Q: What is the target?

A: CheW from Clostridium, a coupling protein in bacterial chemotaxis. The binder is a 67-residue minibinder.

Q: These are the starting sequences.

Target: MNSYFEEQIEENDTISEKYITFYIDKEYYAIEIKYVLEIIGIQPITEIPKTPEFIKGIINLRGKIIPVMDVRTKFNKEFVQYHERTCIIVVEVDRVPTGLIVDGVSEVLKIEDHMISAVPSQEHEHTYIKGIGRIGEDIRIILDCKELIDGIEIY

Binder: SKEERYEEARKRLREVFGDPELEVGDPLFDILEFENDNYTIVLEFKYDGRSYLAFTKNGELVSIKEL

Here is the predicted structure of the unmutated complex.
């Protein structure tokens, strides 16, 4: 394989640096867009008994039963009643679709690796934070989507 | 193992119904609590022509909901 061919392959992998951004309160977060199947409005949730509080239950999305996680509660923040802007970001990792309940979605951004600073592990307890993205003066907390939904597995 | 836990949950569901041939589908998903080793398995099953969800925790049936 020649170097021209290898350069073509690298240029065709542009989606890996694109992120969907969302917010909880006044804090902005980002996940890689490659994991996002769709974004829908809040809908009725059937509770799963005896689970951690951040596992709010299941939804029926066109006949498919999907677990949903409340991201605010996952982050140990005070629960807030859902409203018309409340969204469910449906992600899929390793064929496991999971709904992420967030206060709202913002925009799609390209966040290059050089814009992301690692967060030392001793400064936080959560494995799902990949780093801090800086776009000018704006801050986005970059999440590791796989680590965020860790513990939800499919047969 | 994950597969052993799934089969245990299916077996428990069949025991609760007293029906070893109860039509139980593959698990839809599980939820693992790494801090305490608790696990939840959500199963779909059919009974008398209707579909249900079974919610199990640590191999025990917790509740059932009709779809």
């Amino acid at each position: 394989m020649n170097s021209y061919f290898e350069e073509q392959i690298e240029e065709n992998d542009t989606i890996s640096e694109k992120y969907i951004t969302f917010y909880i309160d006044k804090e902005y977060y980002a996940i890689e867009i490659k994991y996002v199947l769709e974004i829908i409005g809040i809908q009725p949730i059937t509770e799963i008994p005896k689970t951690p509080e951040f596992i709010k239950g299941i939804i029926n999305l066109r006949g498919k039963i999907i677990p949903v996680m409340d991201v605010r509660t996952k982050f140990n923040k005070e629960f807030v009643q859902y409203h018309e802007r409340t969204c469910i970001i449906v992600v899929e990792v390793d064929r496991v679709p999971t709904g992420l309940i967030v206060d709202g979605v913002s925009e799609v951004l390209k966040i290059e690796d050089h814009m992301i600073s690692a967060v030392p592990s001793q400064e936080h307890e959560h494995t799902y934070i990949k780093g801090i993205g800086r776009i000018g003066e704006d801050i986005r907390i970059i999440l590791d989507c796989k680590e965020l939904i860790d513990g939800i597995e499919i047969y | 193992s994950k597969e052993e836990r799934y089969e245990e949950a299916r077996k428990r569901l069949r025991e609760v119904f007293g029906d070893p041939e109860l039509e139980v589908g593959d698990p839809l998903f599980d939820i693992l609590e790494f801090e305490n080793d608790n696990y939840t398995i959500v199963l779909e099953f059919k009974y008398d022509g209707r579909s249900y969800l079974a919610f199990t925790k640590n191999g025990e049936l917790v509740s059932i909901k009709e779809l």

Where is the site?

A: It spans the target's loop from Thr46 to Ile55, strand residues Ile58, Ile65 and Pro67, and the tail from Asp150 to Tyr155. Every structure and change in binding described here is computed, not measured.

Q: The starting binder is the first template, the design to beat. It has no reliable pose, so its contacts are unknown. Does the F29Y/D30Q variant, in strand 1, show enhanced predicted affinity?

A: No, comparable. Adding a hydroxyl and removing a negative charge leave the pose unresolved.

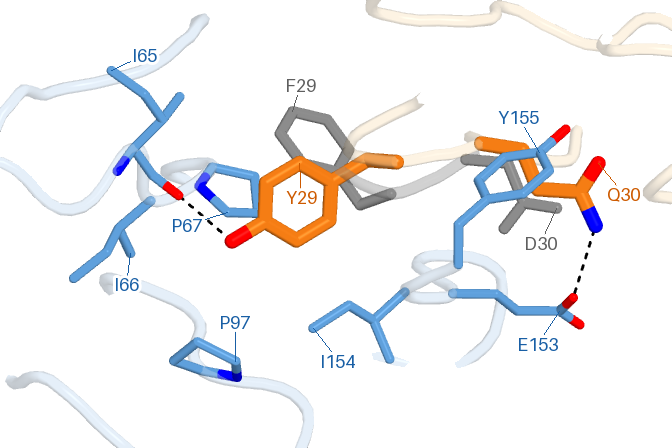
F29Y and D30Q near target Ile65, Pro67, Glu153 and Tyr155, with old side chains gray, new ones orange and target residues blue. Here and below, any dashes link polar atoms that lie close in one sampled model; some don't hold up in repeat predictions, and the text doesn't count them.

Q: How would you describe the impact of I31V, also in strand 1, on predicted binding?

A: Negative, most likely. Valine is one carbon shorter, but without a dependable pose no lost contact can be identified.

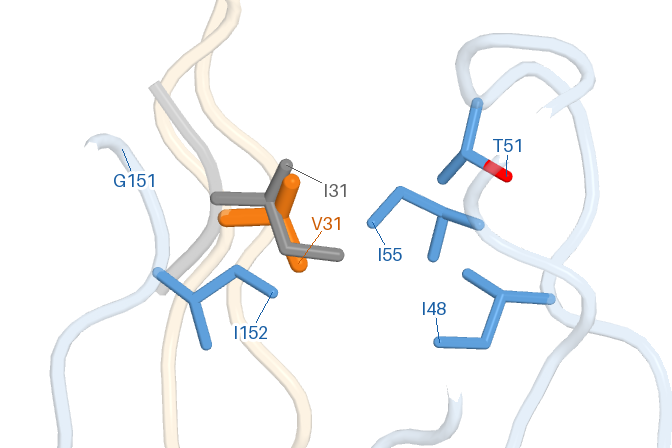
I31V near target Ile48, Thr51 and Ile55.

Q: What would you expect F34A, in a loop, and F55L, in strand 3, to do to binding?

A: Probably weaken it. Two aromatic rings go at once, and the pose stays uncertain, so their effects cannot be separated.

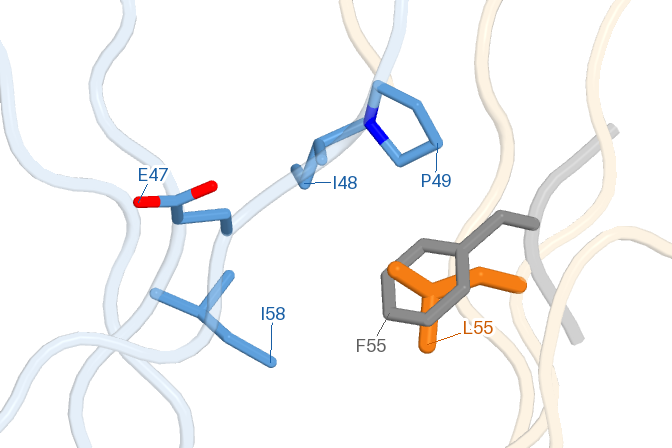
F55L near target Ile48, Pro49 and Ile58.

Q: Does F29H with V62A, in strand 4, enhance predicted affinity over the template?

A: No, it is diminished. Both reduce hydrophobic surface, which may matter, though there is no trustworthy interface to inspect.

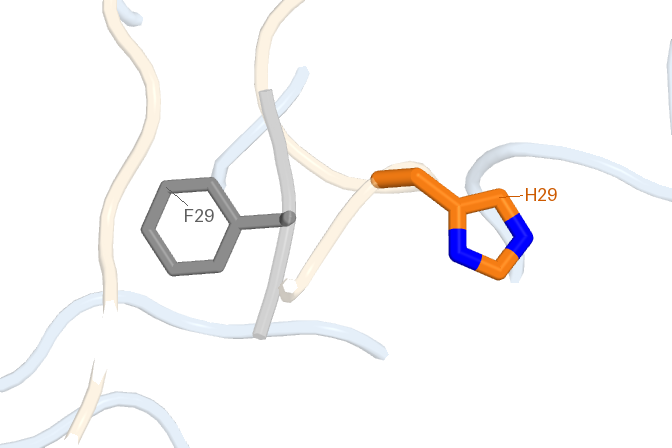
F29H, with the old binder laid onto the new pose and no target residue close enough to draw.

Q: What is the predicted impact of D30L, L32S and E33I, all in strand 1?

A: Negligible, most likely. Swapping polar and hydrophobic side chains along the strand yields no settled pose.

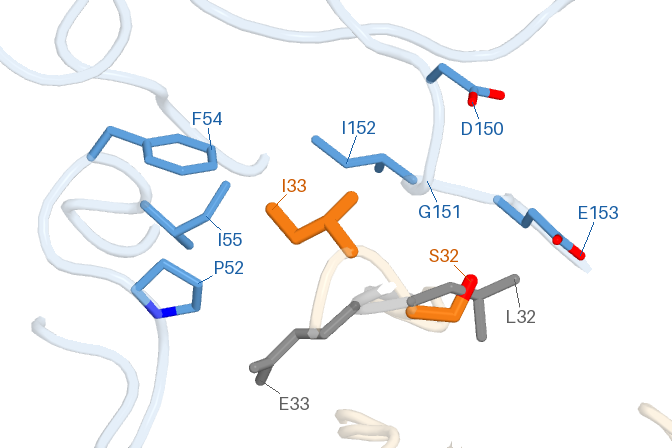
L32S and E33I near target Pro52, Ile55, Gly151 and Glu153.

Q: What would you expect from D30I alone?

A: Probably stronger binding, and it becomes the template. A credible pose appears, with Ile30 against the target's Glu153 and Tyr155 and a backbone-to-backbone hydrogen bond to Glu153. Isoleucine removes a charge that could repel Glu153, and its branched shape favors a strand. Shape may matter, since the glutamine and leucine variants bring no gain, although both carry other substitutions.

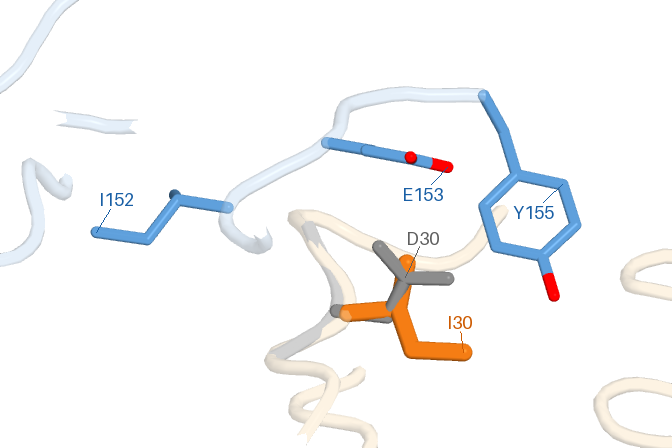
D30I near target Ile152, Glu153 and Tyr155.

Q: Binder Thr40, in strand 2, now touches the target's Thr51, Val62 meets Pro49 and Lys50, and Ser63 grazes Pro49. Does T40D/V62I/S63G enhance predicted affinity?

A: No, it is greatly diminished, and the pose becomes unreliable. A poorly solvated aspartate, a bulkier isoleucine or a flexible glycine could each disturb the fit against this loop.

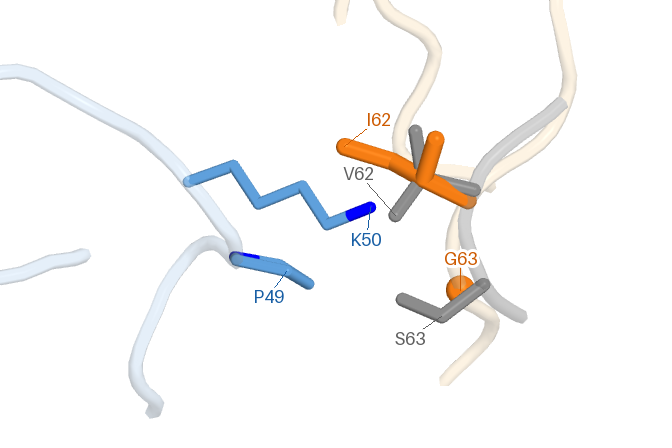
V62I and S63G near target Pro49 and Lys50.

Q: Binder Leu28 rests on the target's Ile65. How does L28M affect predicted binding when paired with V62K, beside the target's Pro49 and Lys50?

A: Very negatively, most likely. No dependable pose remains. Lys62 may repel the target's Lys50, though the methionine could contribute too.

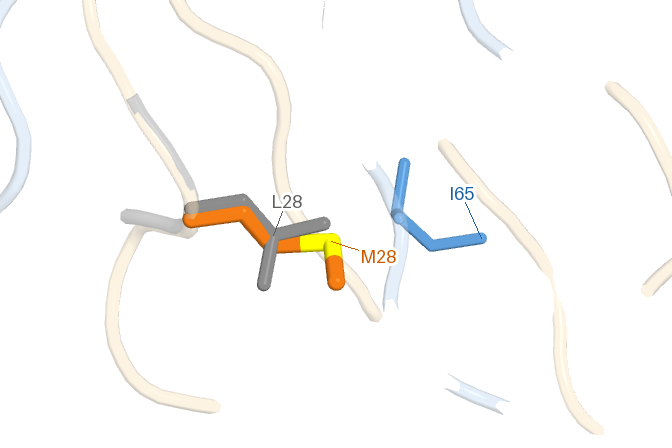
L28M near target Ile65.

Q: Binder Phe55 lies against the target's Ile48, Pro49 and Ile58. What would you expect F55L alone to do?

A: Probably weaken binding a great deal, and the pose is no longer credible. Leucine is still hydrophobic, so this patch seems to need the ring's size and flat face.

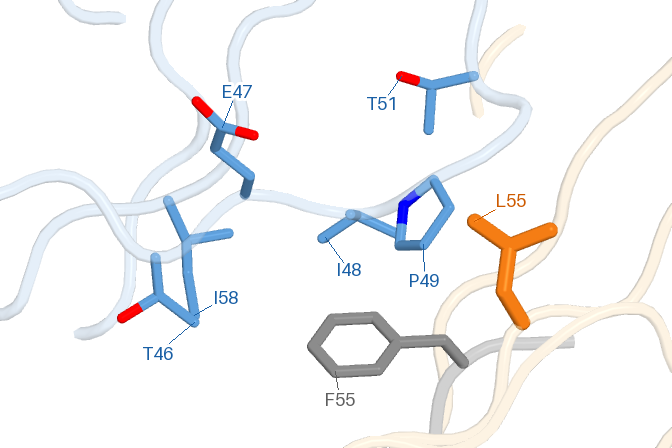
F55L near target Ile48, Pro49 and Ile58.

Q: Binder Phe29 touches the target's Ile48, Ile58 and Pro67, Ile30 meets Glu153 and Tyr155, and Thr40 meets Thr51. Does F29M/I30M/T40I enhance predicted affinity?

A: No, it is diminished, and the placement turns uncertain. Losing the branched Ile30 is a plausible cause, but nothing here isolates it.

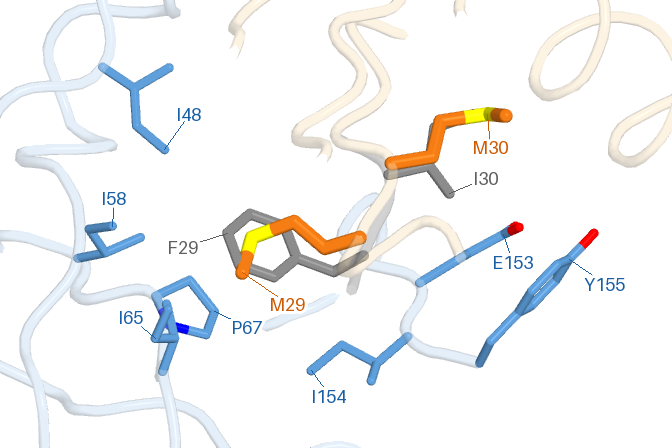
F29M and I30M near target Ile48, Ile58, Glu153 and Tyr155.

Q: Binder Glu33 touches the target's Pro52, and Thr40 its Thr51. Binder Lys57 lies against Lys50 and hydrogen-bonds to its backbone. What is the predicted impact of E33D/T40N/K57F?

A: Strongly positive, most likely, and all three enter the template. Asp33 keeps Pro52. Asn40 keeps Thr51, adds Ile48 and hydrogen-bonds to the backbone of Pro49. Phe57 stays against Lys50 without the hydrogen bond, while binder Val62 loses Lys50. The new amide bond and the removal of a positive charge beside Lys50 may both help, but the credit cannot be divided.

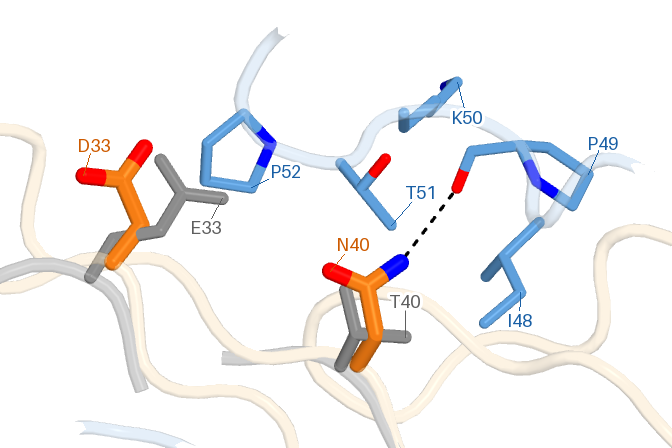
T40N and E33D near target Ile48, Pro49, Thr51 and Pro52.

Q: Binder Leu32 touches the target's Gly151, with a hydrogen bond between their backbones, and Val42 brushes Ile48. What would you expect from L32F/V42P?

A: Probably weaker binding. Phe32 keeps the bond and also reaches Glu153, while Pro42 has no lasting contact. Binder Glu3 gains Tyr155 and Val62 regains Lys50. Those additions do not explain a loss, but proline lacks a backbone NH and may distort strand 2.

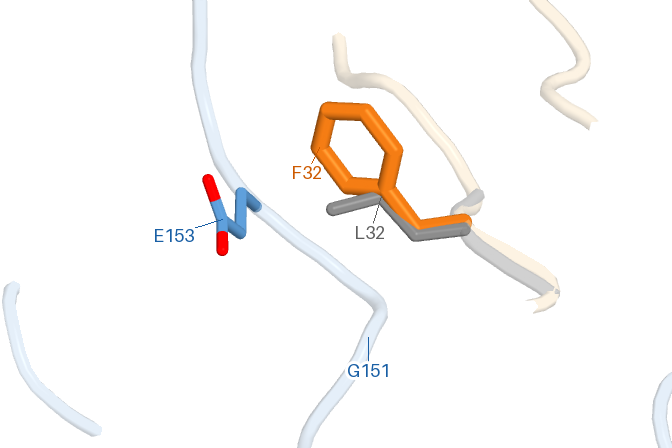
L32F near target Gly151 and Glu153.

Q: Binder Tyr6, in helix 1, touches the target's Tyr155, Leu28 its Ile65, and Phe55 its Ile48, Pro49 and Ile58. Does Y6H/L28W/F55V enhance predicted affinity?

A: No, it is greatly diminished. Trp28 keeps Ile65, but His6 only skims Tyr155 and Val55 loses Ile58. Binder Ile30 and Asn40 also lose side-chain packing, although Val62 and Ser63 move closer to the target's loop. Shrinking Phe55 is a likely contributor, given the result with leucine.

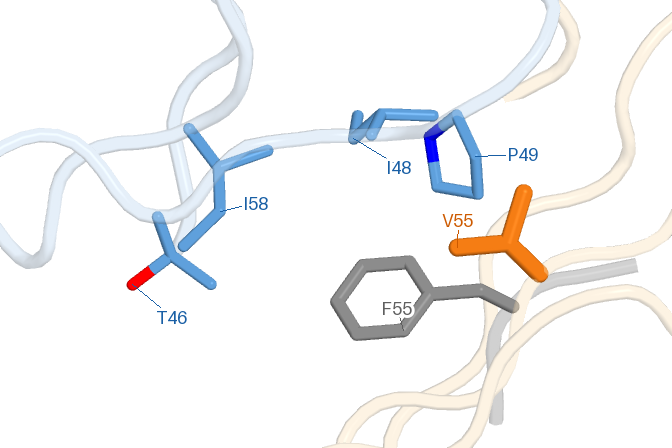
F55V near target Ile48, Pro49 and Ile58.

Q: What is the predicted impact of L28I alone, opposite the target's Ile65?

A: Negligible, most likely, so Leu28 stays. Isoleucine keeps the contact, suggesting that either hydrophobic shape serves.

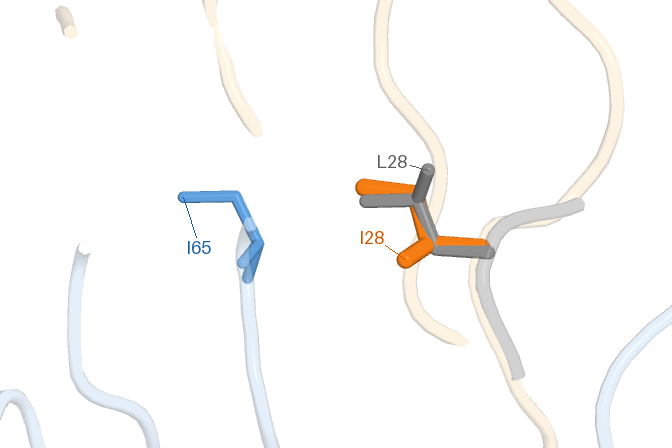
L28I near target Ile65.

Q: Binder Lys2 forms a salt bridge with the target's Glu153 and touches Tyr155, while Phe57 lies on Lys50. What would you expect from K2R/F57G?

A: Probably much weaker binding. Arg2 keeps the bridge but loses Tyr155, and Gly57 makes no consistent contact. Binder Asn40 loses Ile48, while Leu32 gains Glu153. Glycine probably leaves Lys50 uncovered and may loosen strand 3.

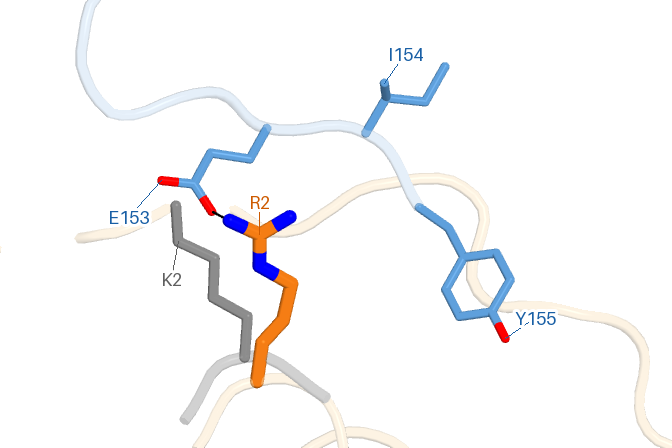
K2R near target Glu153, Ile154 and Tyr155.

Q: Binder Tyr6 meets the target's Tyr155, and Asn40 touches Ile48 and Thr51 while bonding to Pro49's backbone. Does Y6D/N40R enhance predicted affinity?

A: No, it is greatly diminished, with no reliable pose. Aspartate replaces a ring with a negative charge near an acidic tail, and arginine may be too long for the asparagine's niche. Either could be responsible.

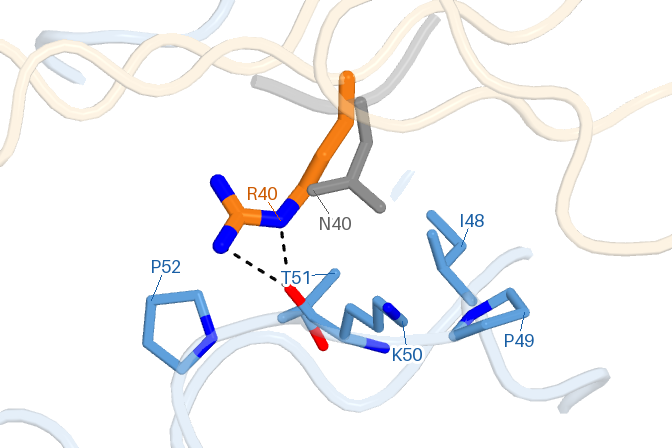
N40R near target Ile48, Pro49, Lys50 and Thr51.

Q: Back at Lys2, by the target's Glu153 and Tyr155, and Phe57, by its Lys50, what is the predicted impact of K2R/F57M?

A: Negative, most likely, though less so than with glycine. Arg2 keeps both partners and hydrogen-bonds to Ile154's backbone, and Met57 touches Lys50. Binder Val62 gains Lys50, but Asn40 again loses Ile48. The two Arg2 variants differ only at position 57, which suggests that bulk there helps. Arginine's own effect remains unknown.

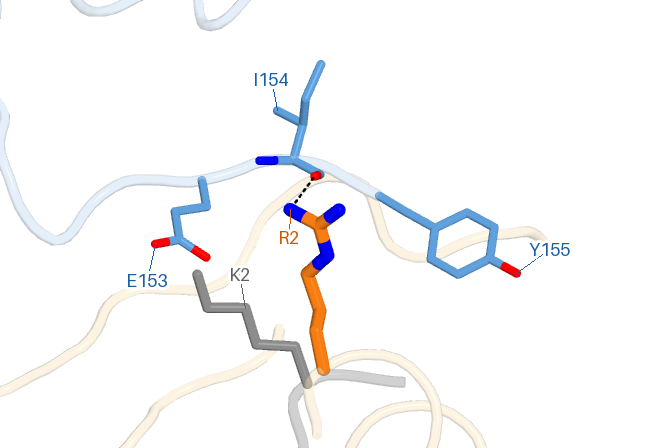
K2R near target Glu153, Ile154 and Tyr155.

Q: Binder Phe29 contacts the target's Ile48, Ile58 and Pro67. What would you expect F29M alone to do?

A: Probably nothing, so Phe29 stays. Met29 keeps Ile58 and Pro67 and trades Ile48 for Ile65, while binder Val42 settles against Ile48. A flexible hydrophobic chain apparently can stand in for this ring.

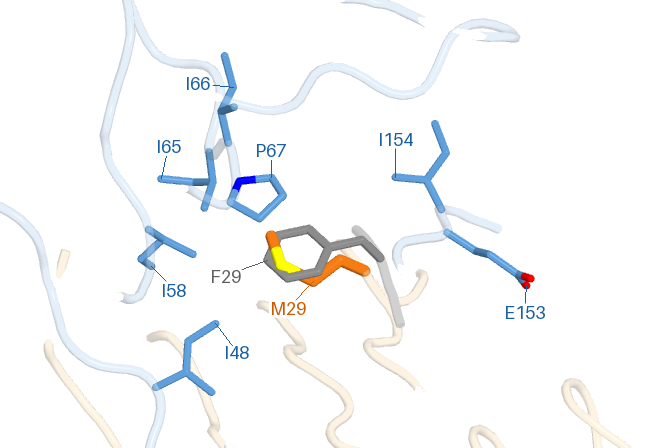
F29M near target Ile48, Ile58, Ile65 and Pro67.

Q: Binder Phe34 rests on the target's Asp150 and Gly151, and Val62 on its Pro49. Does F34R/V62E enhance predicted affinity?

A: Yes, it is enhanced, and both are carried forward. Arg34 forms salt bridges with Asp150 and Glu153. Glu62 touches Pro49 and Lys50 and forms a salt bridge with the latter. Each now complements a nearby charge, which probably explains the gain, though neither is tested alone.

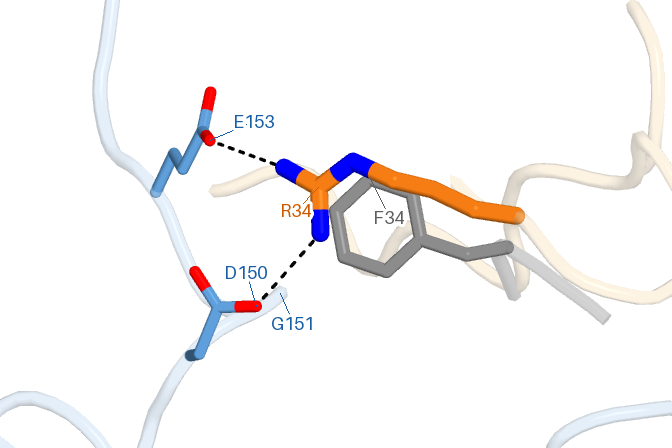
F34R near target Asp150, Gly151 and Glu153.

Q: Which design is best overall?

A: That last variant, carrying D30I, E33D, F34R, T40N, K57F and V62E. It is predicted to bind far better than the start, with a confidently modelled interface.

Its sequence is: SKEERYEEARKRLREVFGDPELEVGDPLFIILDRENDNYNIVLEFKYDGRSYLAFTFNGELESIKEL

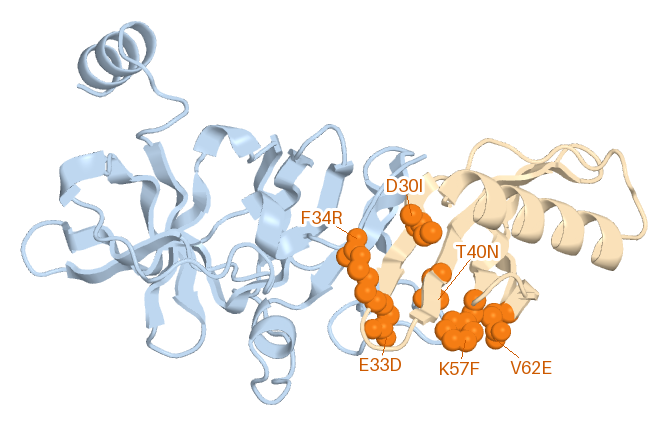
The final complex, with the target pale blue, the binder pale orange and side chains that differ from the start as orange spheres.

Q: What does this target want from a binder?

A: The predictions favor a strand that pairs with the target's tail, through backbone bonds from binder Ile30 to Glu153 and Leu32 to Gly151, with branched isoleucine at 30. They also favor hydrophobic cover for the target's Ile48, Ile58, Ile65 and Pro67. Binder Phe55 seems to need its ring, whereas position 29 accepts methionine and position 28 isoleucine.

Around that core, the evidence comes from combined substitutions. It favors a small amide at binder position 40 for the backbone of the target's Pro49, a bulky uncharged residue at 57 against Lys50, and Tyr6 against Tyr155. Charges do best when complementary, with binder Lys2 and Arg34 facing the acidic tail and Glu62 facing Lys50.

The predictions argue against shrinking Phe55 and, less directly, against glycine at 57, proline at 42, a charge at 40 or a positive side chain beside the target's Lys50.